Side-chain substitutions in a nanobody against a Rhizobium DUF982 protein

The target was a DUF982 domain-containing protein from Rhizobium.

Target sequence: MRIYAVRCDCFVSFTEEASDMDTRWRNVVLIACKRTASMQAIATTQQALHCLLTHWPIAEGAAYMRALQICEGVEAKRALADEAEAAFRDACDEAHITYDVVMPSGVVGA

Starting nanobody, numbered sequentially along the chain: QVQLQESGGGLVQAGGSLRLSCTTSGLTSSIVVLSWFRQAPGEEREFVGAIDLLVDDTDYADSVKGRFTISRDNAKNTFYLQMNSLKTEDTAVYYCAALVERPGRSGSYSLYWGQGTQVTVSS

A model of the two together, with the target as the first chain:
């Protein structure tokens, strides 16, 4: 399996500073971290915004910009968290980032 | 309430330098990330670079890496984009964007955009 990785510098603070996120996605999106060769979990719109604004592997794209706009809309109550999750996955597809989607209820794979 | 104002754009010859400013006002809480984007005519807006204030780190698009530098002046509530070795392909409207922590809610953010400043690089 080939995985395009994002840089991990943007993720360090969230797991240590905030135990309760304001908004949560239905699923967890696992993306590869280039710096640690490990998977990084994106489970909230805030985590996605930070990731999209720091160390995203491409600089342009319609899906990238749409993900930023939809994530901004969730924080402004103009969009749903499910829409942000979907838009973030579309941005990953555009950037050729391989990701896995994990349900929080513990169900794994097919 | 939160406002971002870009300035410093203009006409410059290829190989030249220009410094853009993004002045912030109306902040009641901390900026988490300050980013620069640009949009050329007929193209989609693209990421230029960002400073992550949580971990004191910068990141740049490959197309500008080594030529552009982001900095800040806390006393003036201003962030800068220093653009060196400018190319005609750098011609665009440049926008700053700020990810700001919402007051009273840890881990909740709002994204704000400036109005943009035009940079034109002539050959």
């Amino acid at each position: 399996m080939r995985i395009y990785a994002v840089r991990c510098d943007c993720f360090v603070s969230f797991t240590e500073e905030a135990s309760d996120m304001d908004t949560r996605w239905r699923n967890v999106v696992l993306i590869a971290c280039k710096r640690t060769a490990s998977m990084q979990a994106i489970a909230t719109t805030q985590q996605a915004l930070h990731c999209l604004l720091t160390h995203w592997p491409i600089a342009e794209g319609a899906a990238y910009m749409r993900a930023l706009q939809i994530c901004e809309g969730v924080e402004a109550k103009r969009a749903l968290a499910d829409e942000a999750e979907a838009a973030f996955r579309d941005a990953c597809d555009e950037a050729h980032i391989t990701y896995d989607v994990v349900m929080p209820s513990g169900v794994v794979g097919a | 309430q939160v406002q971002l104002q870009e300035s410093g754009g203009g006409l410059v010859q290829a190989g030249g330098s220009l410094r853009l400013s993004c002045t912030t006002s109306g902040l009641t809480s901390s900026i988490v990330v300050l980013s620069w984007f640009r949009q050329a005519p007929g193209e989609e807006r693209e990421f230029v670079g960002a400073i992550d204030l949580l971990v004191d780190d910068t990141d740049y698009a490959d197309s500008v890496k080594g030529r552009f530098t982001i900095s800040r002046d806390n006393a003036k509530n201003t962030f800068y984009l220093q653009m060196n070795s400018l190319k005609t392909e750098d011609t665009a409207v440049y926008y700053c964007a700020a990810l700001v922590e919402r007051p009273g809610r840890s881990g909740s953010y709002s994204l704000y955009w400036g109005q943009g400043t035009q940079v034109t690089v002539s050959s």

Every structure and outcome here came from computation, not from laboratory measurement.

The first mutant combined Val33→Pro in the nanobody's CDR1 with Val55→Ser in CDR2. Val33 had rested against target Thr54, while Val55 only grazed target Asp9. Checked in silico, the pair looked like a large downgrade, and the starting design was kept. No reliable complex emerged. Proline may have distorted the CDR1 backbone, but its effect could not be separated from the serine's.

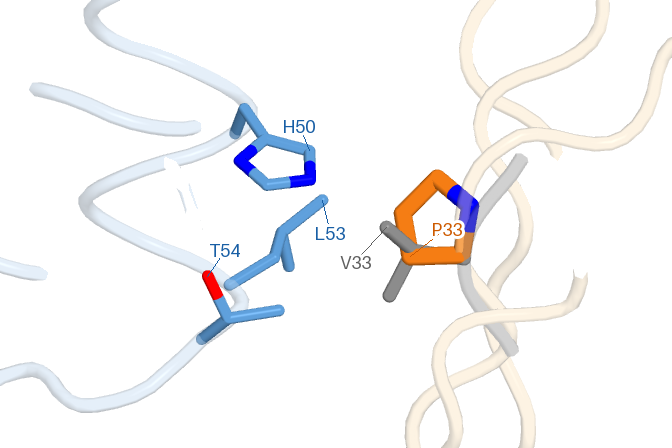
Val33→Pro overlaid on the earlier pose, with the old side chain gray, the new one orange, and target His50, Leu53 and Thr54 blue. These views use one predicted model apiece and draw its polar contacts as dashes; the description keeps to bonds found in a majority of the models.

The second mutant carried Ser35→Gly in CDR1, Val55→Ser, and Leu99→Phe in CDR3. Ser35 and Val55 had lightly touched target Leu53 and Asp9, respectively, whereas Leu99 sat against target Leu49, His50 and Leu53. The substitutions sharply lowered predicted affinity and were discarded. The binder could not be placed with confidence, so crowding of the target helix by phenylalanine was only one possible cause.

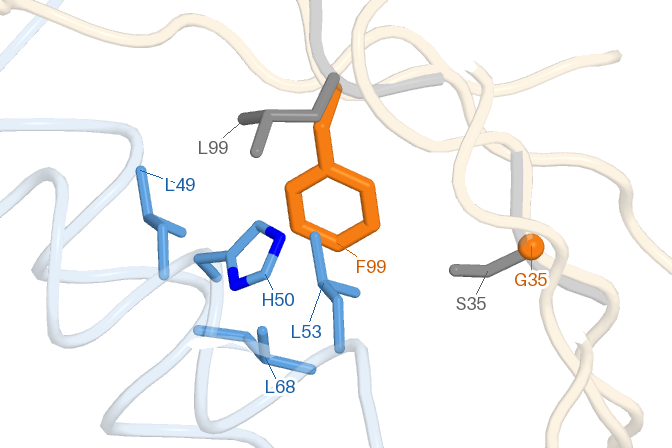
Leu99→Phe and Ser35→Gly overlaid on the earlier pose, with target Leu49, His50, Leu53 and Leu68.

Tyr109→Arg replaced a CDR3 ring that lay against target Gln46. The nanobody was now predicted to bind more readily, and this mutant became the best design so far. Arginine touched the same glutamine, so the contacts did not explain the gain, although a positive charge may have suited nearby target glutamates such as Glu75.

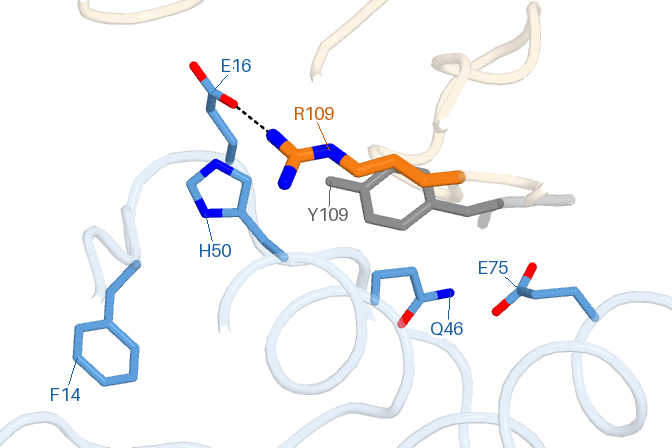
Tyr109→Arg with target Glu16, Gln46, His50 and Glu75.

Asp59→Asn in CDR2 was paired with Gly104→Leu in CDR3. Asp59 had leaned on target His55 and hydrogen-bonded to its backbone; Gly104 had no consistent partner. The computed verdict was a loss, and the pair was dropped. Asn59 touched target Thr54 and His55 and bonded to the Thr54 backbone instead. Leu104 found no partner, and framework Phe37 lost target Met65, suggesting looser hydrophobic packing.

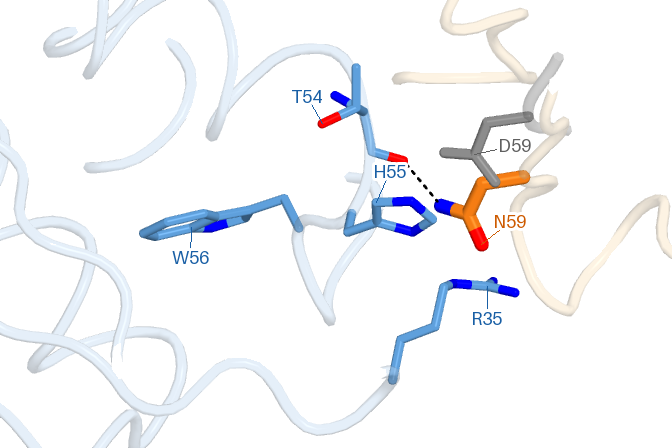
Asp59→Asn with target Arg35, Thr54, His55 and Trp56.

The next mutant joined Ala50→Tyr and Asp52→Ser in CDR2 to the reversion Arg109→Tyr. Ala50 had brushed target Leu53, Asp52 had hydrogen-bonded to target His50 and touched Thr54, and Arg109 had met target Gln46. In silico this looked like a downgrade, and it was set aside. Tyr50 reached target Thr54 and bonded to His55, but Ser52 made no lasting contact, and framework Phe47 lost target Tyr64. Giving up the arginine probably contributed, as may the missing aspartate bond.

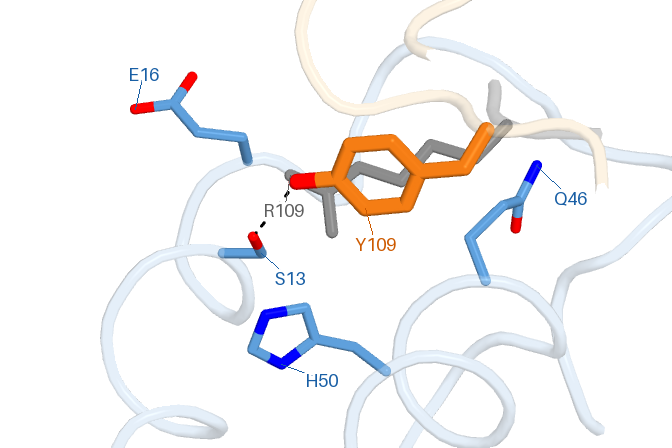
Arg109→Tyr with target Ser13, Glu16, Gln46 and His50.

Asp59→Asn was then combined with Arg102→Gln and Leu111→Phe, both in CDR3. Asp59 had held the backbone of target His55, Arg102 had no regular contact, and Leu111 had touched target Glu72. Together they left predicted affinity about unchanged and were not adopted. Asn59 kept the backbone bond, Phe111 added target Leu49 and Leu53, and binder Val33 gained target His50. The wider packing may have been offset by a cost elsewhere in the set.

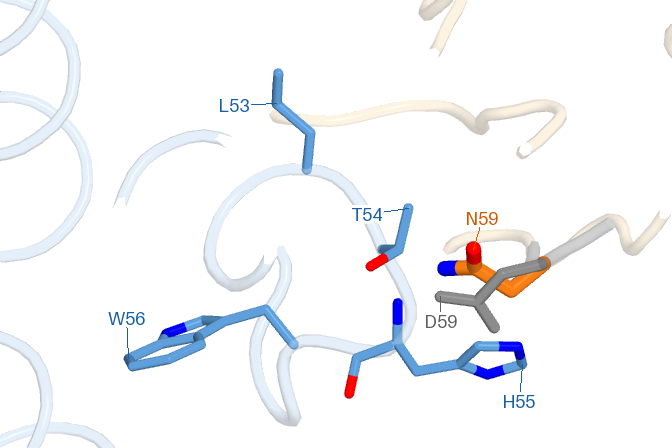
Asp59→Asn with target Leu53, Thr54, His55 and Trp56.

Asp59→Thr came with Ser108→Asn in CDR3. The aspartate had bonded to the target His55 backbone, and the serine had skimmed target Gln46 and Glu75. This mutant was expected to bind less readily and was rejected. Asn108 hydrogen-bonded to target Gln46, but Thr59 touched target His55 without the backbone bond, and binder Phe37 lost target Met65. Those losses perhaps outweighed the new bond.

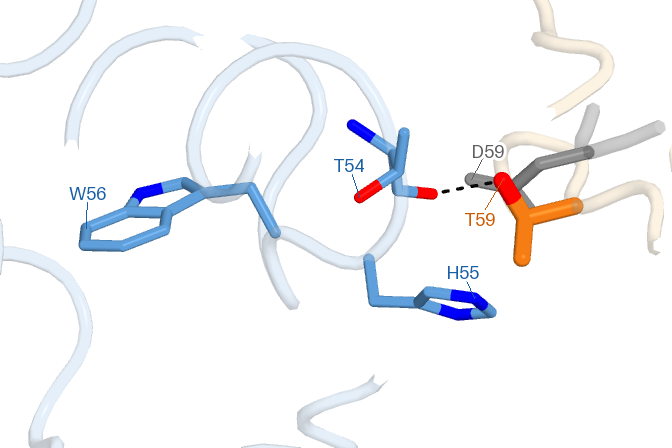
Asp59→Thr with target Thr54, His55 and Trp56.

Asp59→Asn and Leu111→Phe were next tried as a pair, replacing residues that contacted target His55 and Glu72, respectively. The predicted verdict was a gain, and both joined Arg109 in the best design so far. The binder shifted, taking Arg109 off target Gln46. Asn59 retained its backbone bond and added target Thr54, while Phe111 spanned target Leu49, Leu53 and Glu72, plausibly burying more hydrophobic surface. The earlier neutral mutant differed only by Arg102→Gln, which therefore seemed unfavorable in that setting.

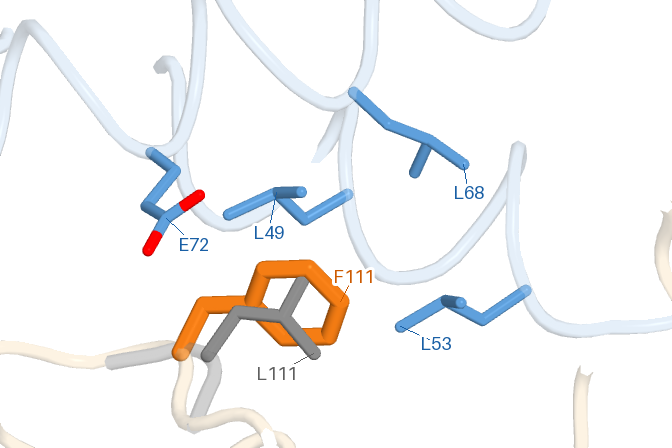
Leu111→Phe with target Leu49, Leu53, Leu68 and Glu72.

Phe111→Leu alone exchanged the ring lying across target Leu49, Leu53 and Glu72 for the original side chain. By computation it looked like a severe downgrade, so phenylalanine stayed. Leucine scarcely reached those residues, the binder moved, and its Asn59 lost the bond to target His55. The larger ring apparently filled a space that leucine could not.

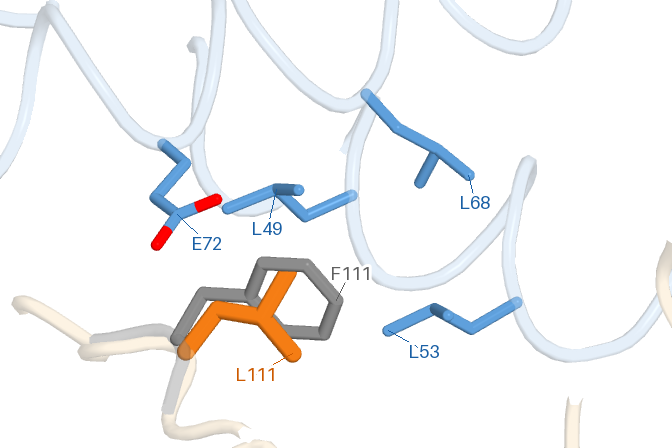
Phe111→Leu with target Leu49, Leu53, Leu68 and Glu72.

Val33→His changed the CDR1 residue resting on target Thr54. It greatly reduced modelled affinity, and valine was retained. There was no trustworthy arrangement of the complex to inspect, but a bulky, polar ring was probably hard to accommodate so close to the target helix.

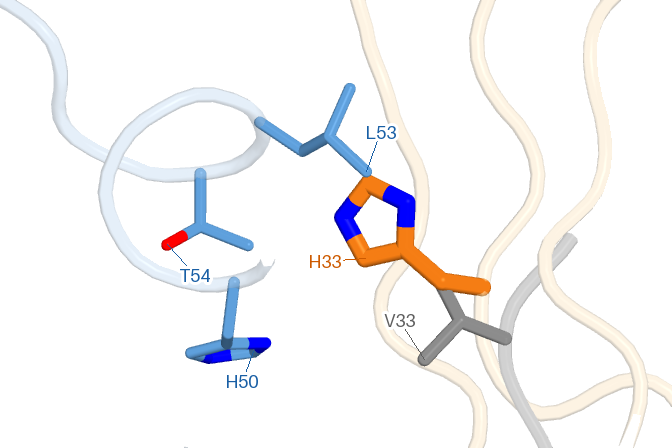
Val33→His with target His50, Leu53 and Thr54.

Asp57→Met in CDR2 was combined with Arg102→Gln. Asp57 had hydrogen-bonded to target His55, and Arg102 by now grazed target Glu17 and Gln46. The nanobody was predicted to bind far less readily, and neither substitution was kept. Met57 only brushed target Arg35, and Gln102 had no steady partner. As the binder shifted, its Phe37 lost target Met65, its Leu99 lost target Leu53, and its Asn59 lost the backbone bond. Removing a polar anchor may have unsettled the wider interface.

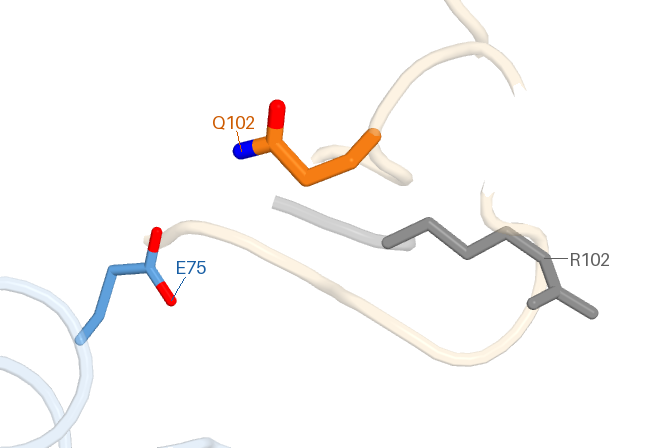
Arg102→Gln with target Glu75, the old binder overlaid on the new pose.

Leu99→Arg and Arg109→Ile altered CDR3, where Leu99 had covered target Leu49, His50 and Leu53 and Arg109 had come to rest on target Glu75. The computed verdict was a heavy loss, and both were discarded. No dependable complex was obtained. Placing a charge against leucines and removing one beside a glutamate could each have hurt.

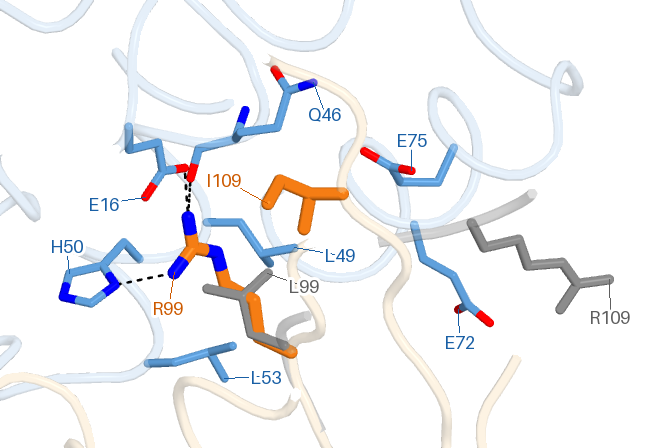
Leu99→Arg and Arg109→Ile with target Leu49, His50, Leu53, Glu72 and Glu75.

Ser35→Phe in CDR1 and Ser110→Asn in CDR3 replaced serines that just reached target Leu53 and Glu75, respectively. Examined in silico, the mutant looked like a major downgrade and went no further. Its placement on the target was uncertain. Phenylalanine may have lacked room at position 35, since a lightly touching residue need not have empty space around it, but neither substitution was tested alone.

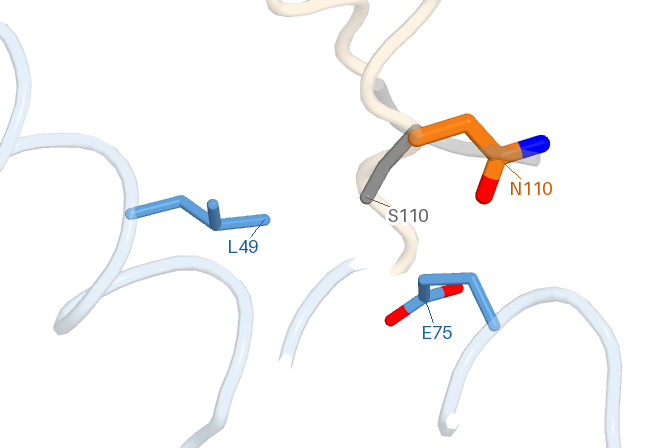
Ser110→Asn overlaid on the earlier pose, with target Leu49 and Glu75.

Asp57→Glu lengthened the side chain bonded to target His55 by one methylene group while preserving its charge. This lowered predicted affinity steeply, and aspartate remained. Glu57 made no stable contact, the binder shifted, and its Asn59 came away from target Thr54 and His55. Negative charge alone seemed insufficient; the reach of the carboxylate probably mattered too.

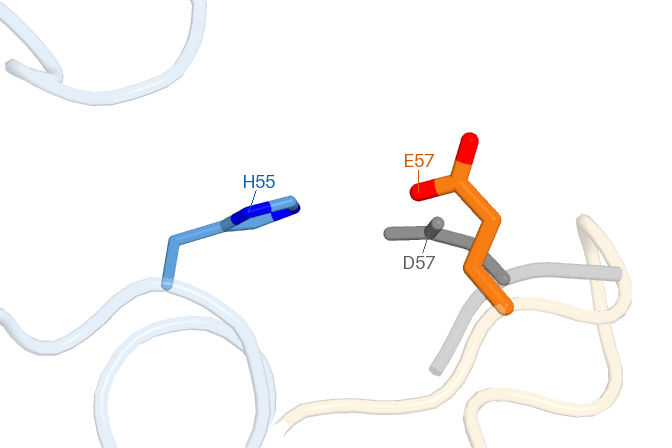
Asp57→Glu with target His55.

Another mutant carried Asp57→Ser, Leu99→Trp and Arg102→Tyr. Asp57 had bonded to target His55, Leu99 had lain on target Leu49, His50 and Leu53, and Arg102 had skimmed target Glu17 and Gln46. It was expected to bind less readily and was not retained. Trp99 kept the leucine's partners, added target Gln46 and hydrogen-bonded to target Glu75. In the shifted complex, however, Ser57 and Tyr102 had no steady partners, binder Asn59 left target His55, and binder Phe111 left target Leu49. The tryptophan's extra contacts apparently did not compensate.

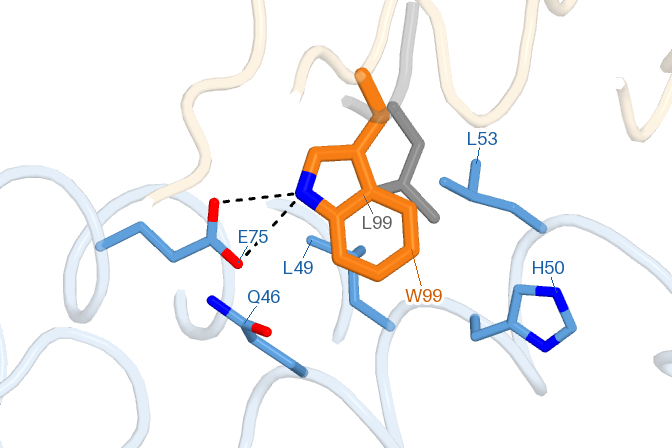
Leu99→Trp with target Gln46, Leu49, His50, Leu53 and Glu75.

Val33→Ile was paired with the reversion Asn59→Asp. Both old residues had touched target Thr54, and Asn59 had also held the target His55 backbone. The modelled verdict was a large loss, leaving the best design so far unchanged. Ile33 met target His50, Leu53 and Thr54, and Asp59 bonded to both backbone and side chain of target His55. These richer contacts did not explain the result, though the binder's shift suggested that isoleucine might have wedged it out of position.

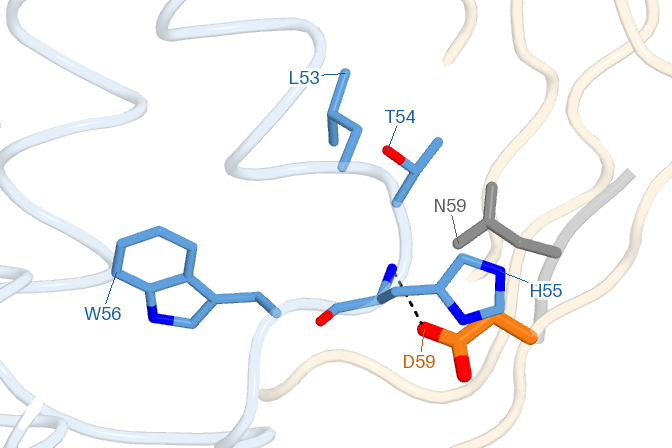
Asn59→Asp with target Leu53, Thr54, His55 and Trp56.

Val33→Ala was combined with Arg102→Gln and Gly104→Leu. Val33 had sat against target Thr54, Arg102 had brushed target Glu17 and Gln46, and Gly104 had lacked a partner. In silico the set looked like an upgrade, and it became the best design so far. Ala33 and Gln102 made only glancing contacts, while Leu104 settled against target Glu17. Binder Ser35 gained a hydrogen bond to the target Leu53 backbone, Val55 reached target Phe11, and Asp57 formed a salt bridge with target Arg35, although Asn59 gave up its previous contacts. A smaller residue at 33 may have let the binder seat better. The other substitutions had appeared before in mutants that brought no gain, but no mutant isolated the alanine.

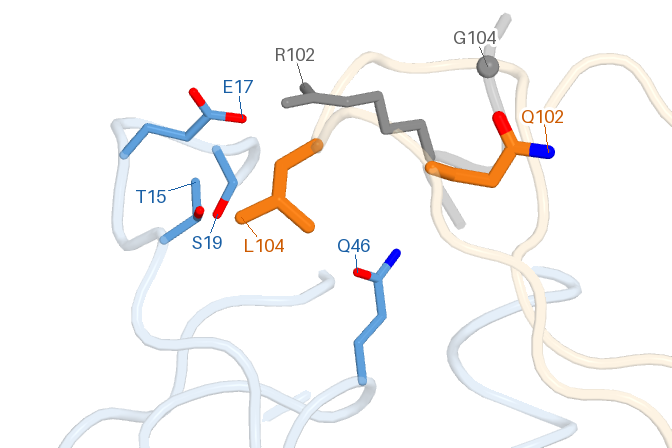
Arg102→Gln and Gly104→Leu with target Thr15, Glu17, Ser19 and Gln46.

Phe111→Leu was repeated in this background, where the ring still spanned target Leu49, Leu53 and Glu72. It lowered predicted affinity, and phenylalanine was kept. Leu111 held target Leu53 and Glu72 but not Leu49, and binder Arg109 and Ser110 lost their packing and hydrogen bonds, respectively, with target Glu75. The ring probably both covered the leucines and helped position the neighboring stretch of CDR3.

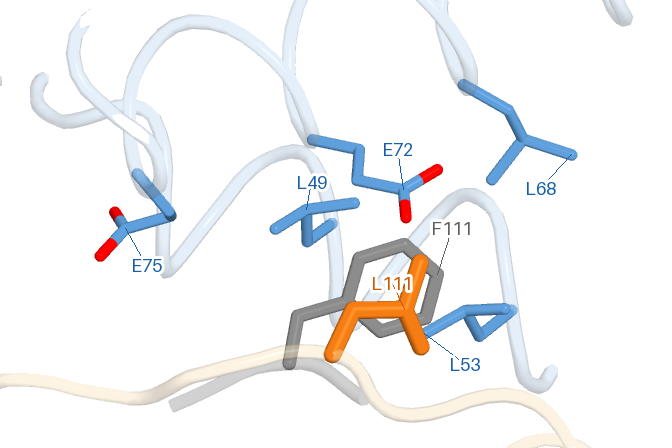
Phe111→Leu with target Leu49, Leu53, Leu68, Glu72 and Glu75.

The best design overall carried Val33→Ala, Asp59→Asn, Arg102→Gln, Gly104→Leu, Tyr109→Arg and Leu111→Phe. It was predicted to bind far better than the starting nanobody, through a confidently modelled interface.

Final sequence: QVQLQESGGGLVQAGGSLRLSCTTSGLTSSIVALSWFRQAPGEEREFVGAIDLLVDDTNYADSVKGRFTISRDNAKNTFYLQMNSLKTEDTAVYYCAALVEQPLRSGSRSFYWGQGTQVTVSS

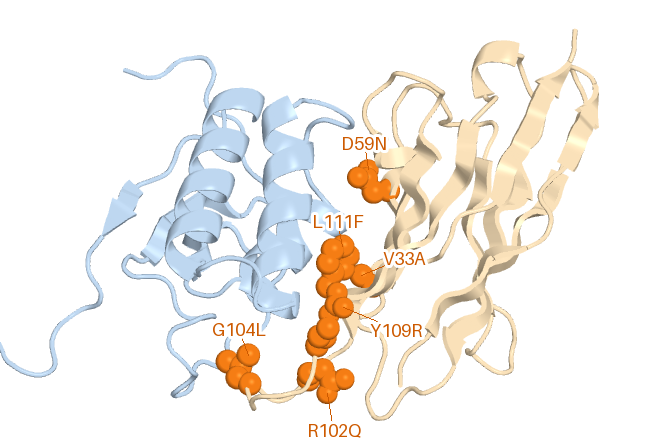
The final complex, with the target pale blue, the binder pale orange, and side chains that differ from the start as orange spheres.

The predictions favored a binder that covered the target's helical hydrophobic surface. Framework Phe37 lay on target Leu53, Tyr64, Met65 and Leu68, and framework Phe47 touched target Tyr64 and bonded backbone to backbone with target Ala59. CDR3 supplied Leu99 against target Leu49 and His50 and, best supported by single substitutions, an aromatic ring at 111 over target Leu49 and Leu53.

Around that core, the favored design placed polar partners: Arg109 and Trp113 for target Glu72, Ser110 for target Glu75, Asp52 for target His50, the short Asp57 for target Arg35, and Ser35 and Asn59 for the target backbone at Leu53 and Thr54. Its hydrophobic Leu54 and Val55 met target Phe11, and position 33 was small. The predictions argued against histidine at 33, glutamate at 57 and leucine at 111. Less certainly, because the substitutions came in groups, they also disfavored proline or isoleucine at 33, uncharged residues at 57, and replacing the binder's Ser35, Asp52 or Leu99.